How do you grip a stretch of protein that offers polar backbone groups right beside greasy side chains? The backbone needs well-aligned hydrogen-bond partners to replace water, while the side chains need a nonpolar surface of matching shape. That is the problem posed by a strand and its neighbouring loop on a Tir chaperone family protein from Janthinobacterium agaricidamnosum.

The target sequence: MNNTQFAYLMNALLQNLKIAAPGNLNQKVCTVNFNQQLSIHFVHHSPGFVDVICEAGILSAPNSAIVLRELLALNSLDGDAWPISVTLHNASNNLVVWSRQELAKLDVSTLLEVVRYIHAKAAMVRLHVEKTLALGEARKSSTMFRMAQLNRNVNK

The starting design, an 88-residue minibinder: MEELLKQLREALKSLFESFMEEDFSEEEKEEIREKYKESIERVEKGDKSYILSLPRGKKGIIILKISLEEDDDGESYFHIVVDVILNN

Predicted complex (target, then binder):
Amino acid sequence: MNNTQFAYLMNALLQNLKIAAPGNLNQKVCTVNFNQQLSIHFVHHSPGFVDVICEAGILSAPNSAIVLRELLALNSLDGDAWPISVTLHNASNNLVVWSRQELAKLDVSTLLEVVRYIHAKAAMVRLHVEKTLALGEARKSSTMFRMAQLNRNVNK
Amino acid sequence: MEELLKQLREALKSLFESFMEEDFSEEEKEEIREKYKESIERVEKGDKSYILSLPRGKKGIIILKISLEEDDDGESYFHIVVDVILNN
């Protein structure tokens, strides 16, 4: 069986948004962009599943240990209604928040709930990481200042 | 490949017919006809990227792009991109 259920859900999603749907296409990826601010990707690469992916923005310091630690911490399994993954797309340094969903359990209403939840989570993740980067930069500046003061005291 | 192109032609025709049934002005309908004609010409040329846009209406602008892509196994599939620019 090809991706018939995926195509059905994507068409139903578009109809819910009052957008004419392309109908019976062999599609594996659908992307919806809202006002240059929000990109949601629906990816059907694994049989029976769809990955619902929300972009949360490009990170300015993607290789910092602080960023990597926070990304790992944000993947803790507390309180989410669905399995949620927070990752950094390595080639683009794009933060993404995504959830794998079983196609057999989805209807349009549930899919829209997943989208709203993923979007809200992505906004919270972006703000948290930005706050952590700002605090990390402050610590680096303070540490460098303390080392400079220590060196002056030793030389005295 | 021929089955995918048949699907694409049918999808473009279905979209066009849906747009013609909406409450657009004659000027807007002519724009949609031109975009549909361009899209069919691209399919006949073998282009892998097709764009169909709605004129400005009550909902704003909707741009629908259909592109033909390949997965890691070399199988072709469609990627549908919808840009929604809502009226304030």

The binder's third strand runs along the target from Asn26 to Asn35, and its first helix lies against the target's loop around Pro22. All structures and verdicts on binding here come from calculation, with no experiment behind them. Each candidate is built on the working design, meaning the best so far, and compared with it.

## Candidate 1: Positions 49 and 84

What happens when the binder changes serine 49 to glutamate and valine 84 to isoleucine?

Prediction: Computed binding goes up, and both edits are kept. In the third strand, Ile84 retains valine's backbone hydrogen bonds to target Asn33 and Asn35 and its packing against Phe34, while also reaching target Ile19. Position 49 makes no lasting target contact in either form, so isoleucine's extra carbon is the likelier cause, though the edits are not separated.

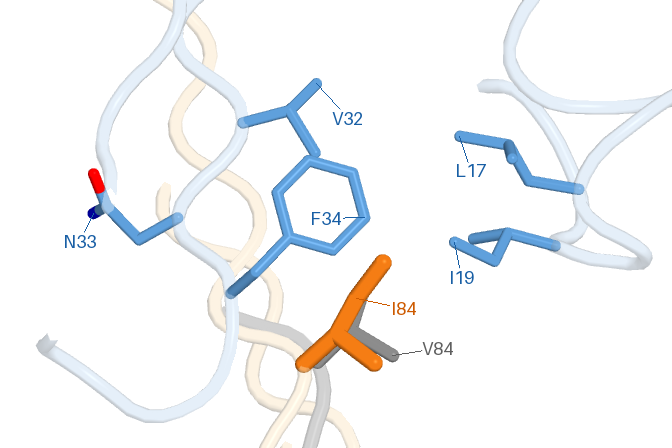
Binder valine 84 (gray) to isoleucine (orange), with target Ile19, Asn33 and Phe34 among the residues in blue. The close-ups each come from a single predicted structure, whose polar contacts are dashed; only those that persist from model to model count as bonds in the text.

## Candidate 2: Positions 15 and 62

How does the binder fare with leucine 15 to phenylalanine and isoleucine 62 to glutamate?

Prediction: It comes out behind. On the helix, Phe15 covers target Ala20, Ala21 and Pro22, as leucine does. Glu62 leaves target Ile19 to lie against Ala20 and hydrogen bond to its backbone. Trading a nonpolar contact for a charged group may cost more than that bond repays, although the bulkier ring could also contribute.

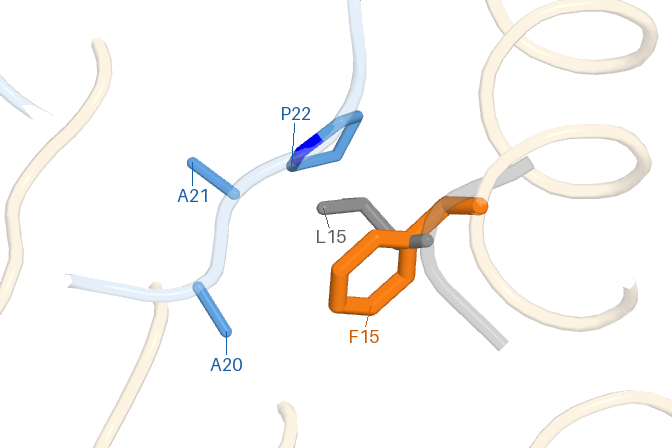
Binder leucine 15 to phenylalanine, beside target Ala20, Ala21 and Pro22.

## Candidate 3: Positions 4, 8, 15 and 56

What about leucine 4 to phenylalanine, leucine 8 to aspartate, leucine 15 to arginine and arginine 56 to leucine?

Prediction: The effect is strongly negative, leaving no reliable bound arrangement. In the working design, these leucines face the target's loop around Pro22, Leu25 and Asn26, and binder Arg56 bonds to the backbone of target Lys18. Charges on the helix's greasy face plausibly disrupt docking or folding.

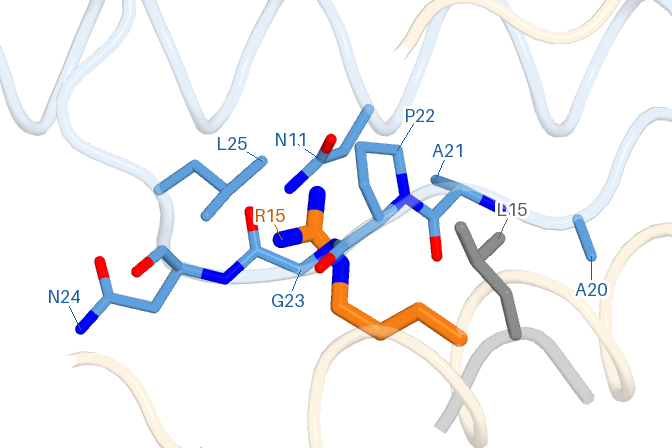
Binder leucine 15 to arginine, overlaid on the earlier pose near target Ala20, Ala21 and Pro22.

## Candidate 4: Positions 62 and 76

Do isoleucine 62 to proline and serine 76 to phenylalanine make a difference?

Prediction: Computed binding is essentially level, so the working design stands. Pro62 still rests against target Ile19, suggesting that another nonpolar shape can serve here. Phe76 only grazes target Asn26, losing serine's backbone hydrogen bond, but added packing against target Ile19 and Val32 may compensate.

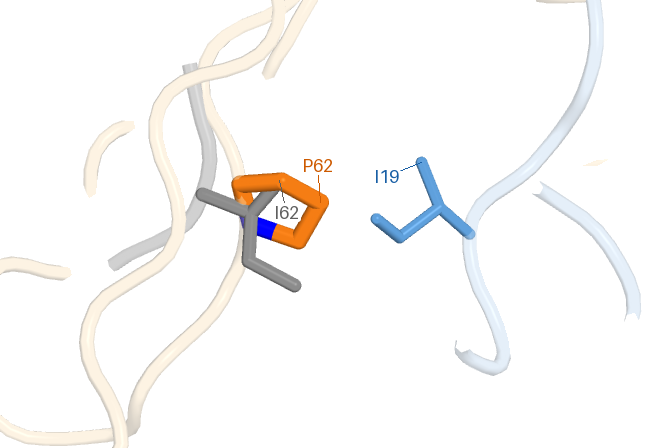
Binder isoleucine 62 to proline, next to target Ile19.

## Candidate 5: Positions 56 and 81

Where do arginine 56 to tyrosine and valine 81 to threonine lead?

Prediction: This pair comes out ahead and joins the working design. Arg56 bonds to the backbone of target Lys18, whereas Tyr56 bonds to that of Leu17 and lies against Lys18. Tyrosine may suit this spot because it combines a hydroxyl with a flat packing surface. Thr81 keeps valine's contact with target Thr31, and its share of the gain is unknown.

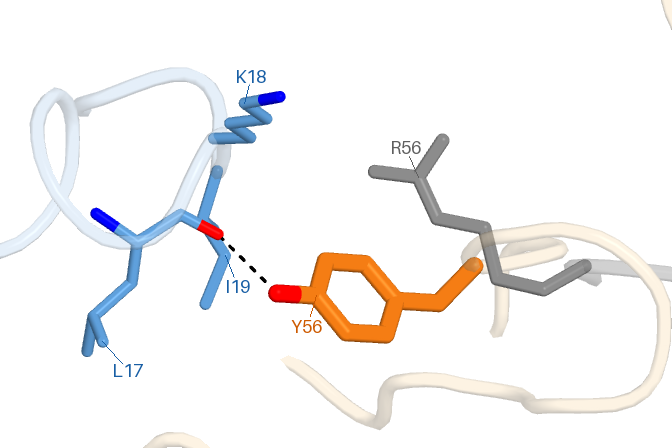
Binder arginine 56 to tyrosine, with target Leu17, Lys18 and Ile19.

## Candidate 6: Positions 7 and 18

What if the helix takes glutamine 7 to tyrosine and serine 18 to tyrosine?

Prediction: Modelled affinity falls sharply. Tyr7 meets target Ala21, Pro22 and Leu25 but forfeits glutamine's hydrogen bond to the Asn26 backbone. Tyr18 reaches target Lys18, where serine only skims Ala20. Binder Leu4, Ala11 and Leu15 each lose packing, which suggests that the rings unseat the helix.

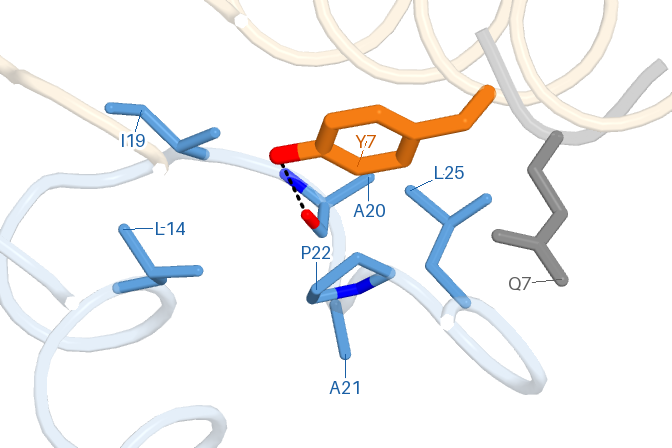
Binder glutamine 7 to tyrosine, with the old binder overlaid on the new pose near target Ala21, Pro22 and Leu25.

## Candidate 7: Positions 11 and 84

How do alanine 11 to lysine and isoleucine 84 to alanine play out?

Prediction: The candidate is far inferior by the score, and no trustworthy complex emerges. In the working design, Ala11 nestles against target Pro22 and Leu25, and Ile84 against Ile19 and Phe34. Lysine probably crowds the first site while alanine underfills the second.

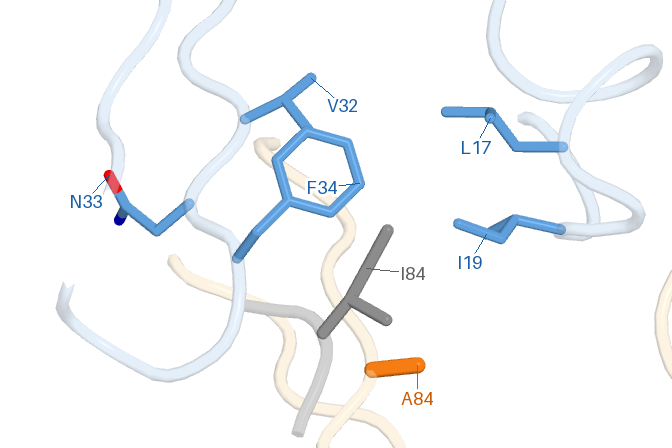
Binder isoleucine 84 to alanine, overlaid on the earlier pose near target Ile19 and Phe34.

## Candidate 8: Positions 56 and 84

What follows from tyrosine 56 to lysine and isoleucine 84 to valine?

Prediction: Computed binding goes down. Lys56 finds no stable partner, giving up tyrosine's hold on target Leu17 and Lys18. Val84 keeps its backbone pairing and target Phe34 but no longer reaches Ile19. This agrees with candidates 1 and 5, without isolating either position.

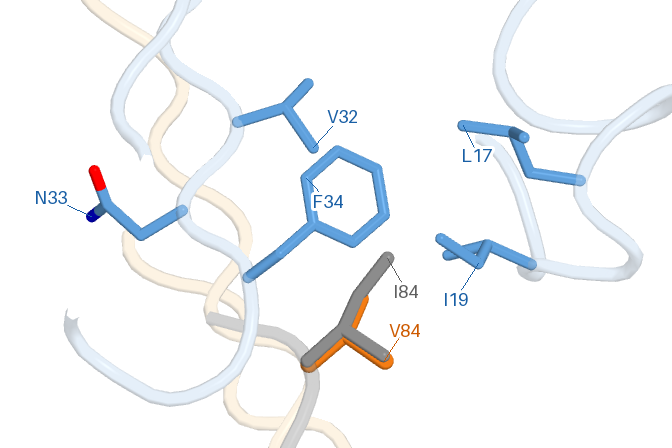
Binder isoleucine 84 to valine, with target Ile19, Asn33 and Phe34.

## Candidate 9: Positions 15, 64, 85 and 86

What comes of leucine 15 to methionine, leucine 64 to isoleucine, isoleucine 85 to aspartate and leucine 86 to aspartate?

Prediction: Expected affinity rises, and all four edits carry forward. Ile64 engages target Ile19, where leucine has no consistent contact. Asp86 keeps the backbone bond to target Asn35 and adds a side-chain hydrogen bond, a natural match of carboxylate and amide. Asp85, like isoleucine, merely brushes Asn35, and Met15 holds target Ala21 and Pro22 but releases Ala20.

There are other losses: binder Tyr56 drops its bond to target Leu17, Val82 leaves target Leu14, and Ile84 leaves target Ile19. The new contacts may outweigh these, with Ile64 perhaps taking over from Ile84.

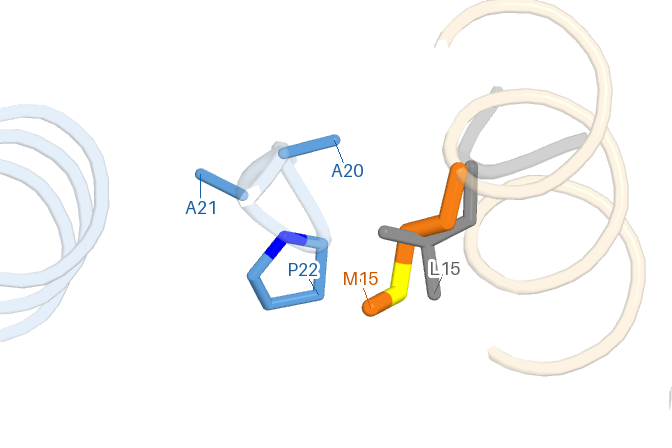
Binder leucine 15 to methionine, beside target Ala20, Ala21 and Pro22.

## Candidate 10: Positions 8, 78, 79 and 83

How about leucine 8 to isoleucine, phenylalanine 78 to tyrosine, histidine 79 to aspartate and aspartate 83 to glutamate?

Prediction: The design finishes far behind. Packing at the edited positions hardly changes, but hydrogen bonds disappear: Tyr78 loses backbone pairing with target Lys28, Asp79 the bond to target Thr31, and Glu83 the bond to target Asn33. Binder Leu4 and Gln7 also let go of target Asn26. Even modest substitutions can apparently spoil polar alignment.

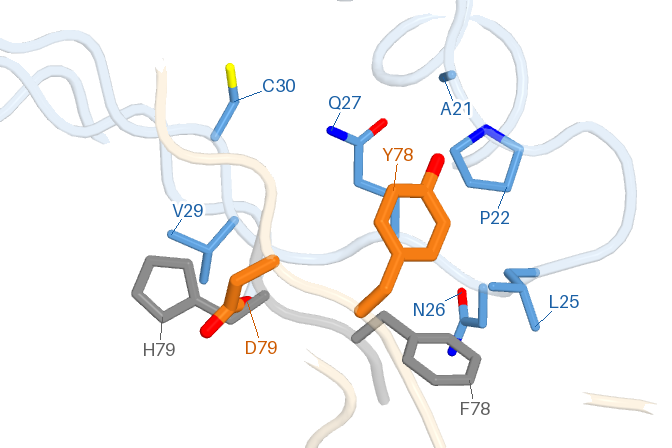
Binder phenylalanine 78 to tyrosine and histidine 79 to aspartate, with target Leu25, Asn26, Gln27 and Val29.

## Candidate 11: Positions 66 and 82

What do isoleucine 66 to serine and valine 82 to asparagine do?

Prediction: Computed binding drops steeply, and the binder cannot be placed with confidence. In the working design, Ile66 touches target Leu25, and Val82 pairs with the backbone of target Thr31 and Asn33 near greasy Leu14 and Ile19. Polar replacements are probably costly to bury, and may weaken the binder's own sheet.

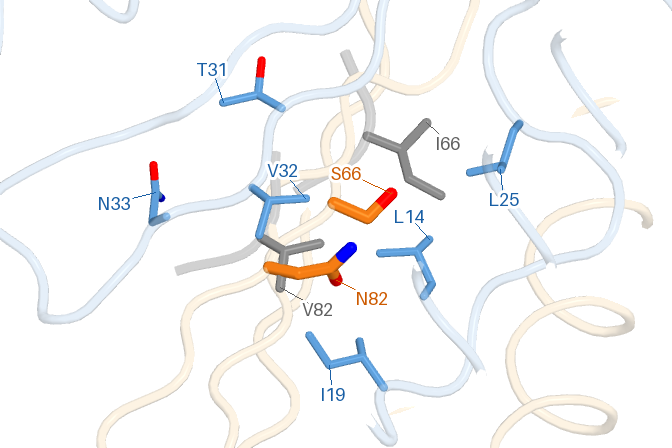
Binder valine 82 to asparagine and isoleucine 66 to serine, with target Leu14, Ile19, Leu25 and Thr31.

## Candidate 12: Positions 77 and 78

Which way do tyrosine 77 to arginine and phenylalanine 78 to tyrosine move things?

Prediction: The effect is large and negative. Arg77 keeps contact with target Lys28 and adds a hydrogen bond to Asn26, while Tyr78 preserves phenylalanine's contacts. The local changes therefore explain little. Elsewhere, binder His79 loses its bond to target Thr31, and Leu4 and Gln7 again release target Asn26, hinting that the hydroxyl at 78 disturbs the helix.

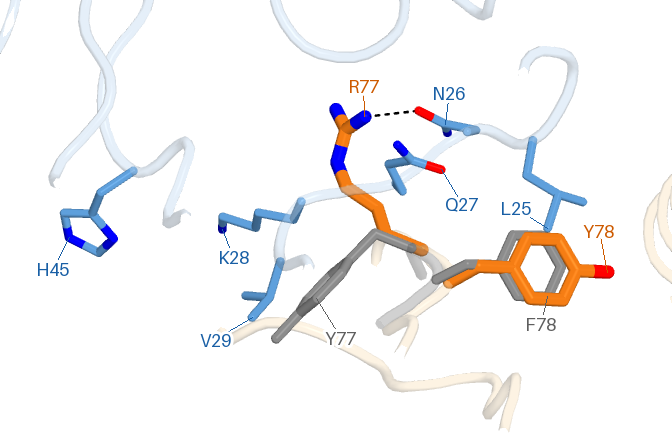
Binder phenylalanine 78 to tyrosine and tyrosine 77 to arginine, with target Leu25, Asn26 and Lys28.

## Candidate 13: Positions 71 and 79

What is the effect of aspartate 71 to asparagine with histidine 79 to leucine?

Prediction: Modelled affinity falls a long way. Neutral Asn71 cannot maintain the salt bridge to target Lys28. Leu79 still meets target Val29 but has no side-chain group to bond with Thr31, and binder Leu4 slips off target Asn26. Either polar loss could be important.

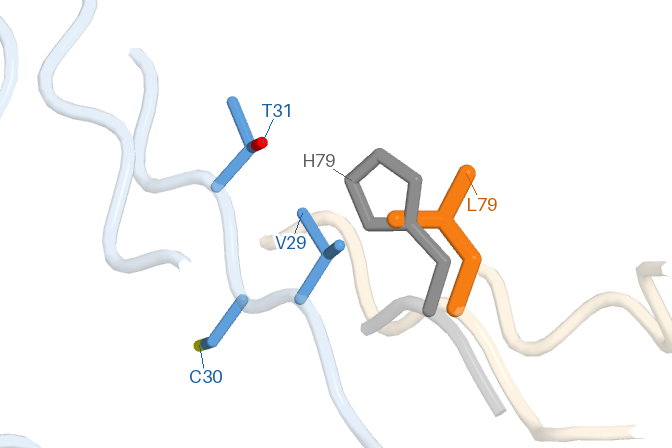
Binder histidine 79 to leucine, with target Val29, Cys30 and Thr31.

## Candidate 14: Positions 4 and 7

How does the helix respond to leucine 4 to phenylalanine and glutamine 7 to leucine?

Prediction: This version is inferior by the score. Phe4 makes only glancing contact with target Asn26, where leucine sits against it. Leu7 cannot donate glutamine's hydrogen bond to the Asn26 backbone and scarcely reaches target Leu25. Extra hydrophobicity seems of little use without fit.

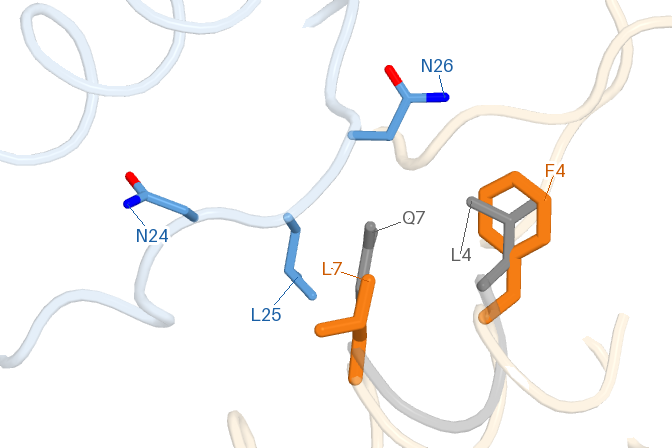
Binder glutamine 7 to leucine and leucine 4 to phenylalanine, with target Asn24, Leu25 and Asn26.

## Candidate 15: Positions 78 and 85

What results from phenylalanine 78 to histidine and aspartate 85 to arginine?

Prediction: Computed binding goes down markedly. His78 keeps the backbone pairing and target Leu25, and adds a bond to the Asn26 backbone, but loses packing against Asn26 and Gln27. The binder shifts, with Leu4, Gln7 and Ala11 losing contacts as others form. Position 85 stays peripheral, making the smaller, more polar ring the likelier cause.

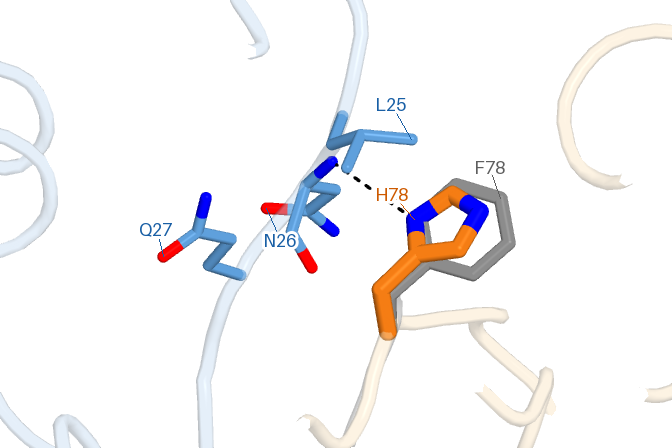
Binder phenylalanine 78 to histidine, with target Leu25, Asn26 and Gln27.

## Candidate 16: Positions 78 and 84

And phenylalanine 78 to serine together with isoleucine 84 to proline?

Prediction: The candidate lands far behind, with no dependable docked structure. Serine lacks the ring that covers target Leu25 through Gln27. Proline lacks a backbone amide hydrogen, so it likely interrupts the pairing that Ile84 makes with target Asn33 and Asn35.

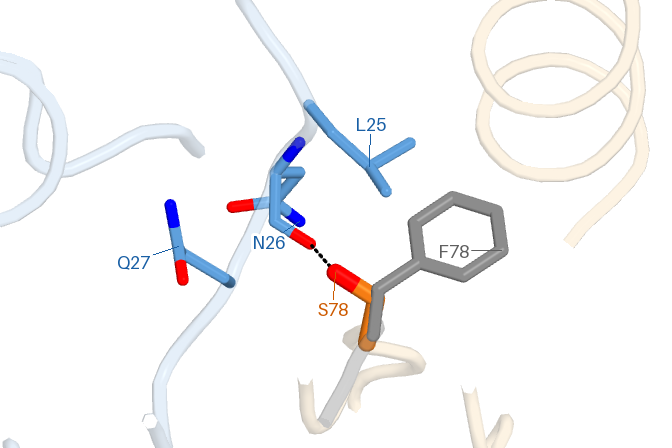
Binder phenylalanine 78 to serine, with target Leu25, Asn26 and Gln27.

## Candidate 17: Positions 79 and 81

How do histidine 79 to threonine and threonine 81 to leucine compare?

Prediction: Expected affinity falls. Thr79 stays against target Val29 but lacks histidine's hydrogen bond to Thr31, perhaps because it is too short. Leu81 retains contact with target Thr31. Every replacement of His79 loses that bond, though none is tested alone.

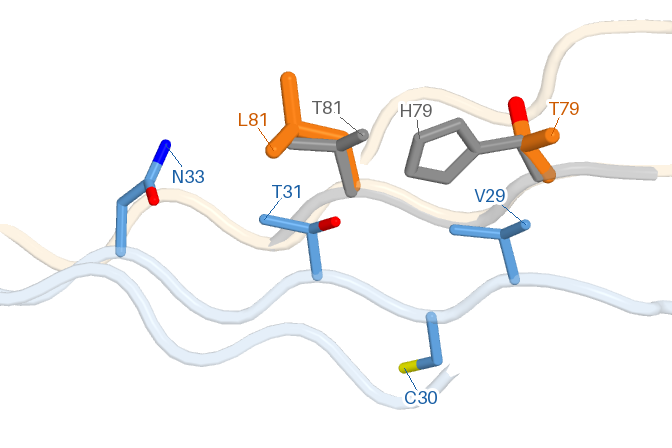
Binder histidine 79 to threonine and threonine 81 to leucine, with target Val29, Thr31 and Asn33.

## What this target wants

The best design overall is candidate 9, which comes out far ahead of the start in the prediction and has a confidently modelled interface. Its edits give it Met15, Glu49, Tyr56, Ile64, Thr81, Ile84, Asp85 and Asp86.

Its sequence: MEELLKQLREALKSMFESFMEEDFSEEEKEEIREKYKESIERVEKGDKEYILSLPYGKKGIIIIKISLEEDDDGESYFHITVDIDDNN

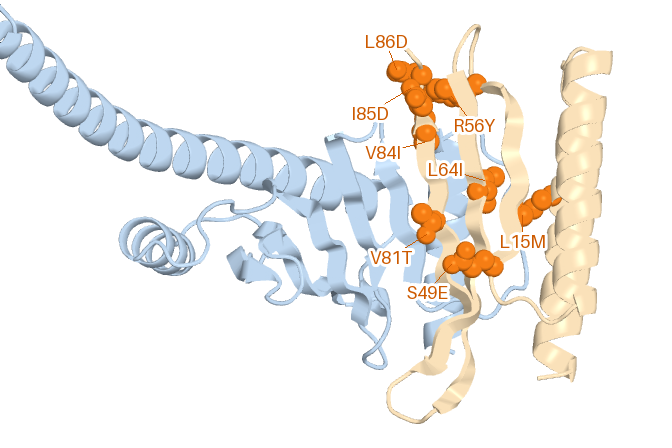
The final complex, with the target pale blue, the binder pale orange and side chains that differ from the start as orange spheres.

The predictions favor a binder strand that pairs with the target's backbone through positions 78, 80, 82 and 84, all carrying nonpolar side chains. Phenylalanine is preferred at 78, joining Ile66 and Ile80 against target Leu25. Binder Ile84 meets target Phe34, while nonpolar residues at 62 and 64 cover target Ile19. On the helix, the favored pattern is a small residue at 11 and a flexible nonpolar one at 15, both against target Pro22.

Around this core, the predictions favor specific polar partners: binder Gln7 for the backbone of target Asn26, Asp71 for target Lys28, His79 for target Thr31, Asp83 for target Asn33 and Asp86 for target Asn35. Since the edits come in groups, each preference is an inference. Together they argue against charges or added rings on the helix's contact face, polar or undersized residues in the greasy core, proline in the pairing strand, and swaps that keep packing but sacrifice the polar links to target Lys28 and Thr31.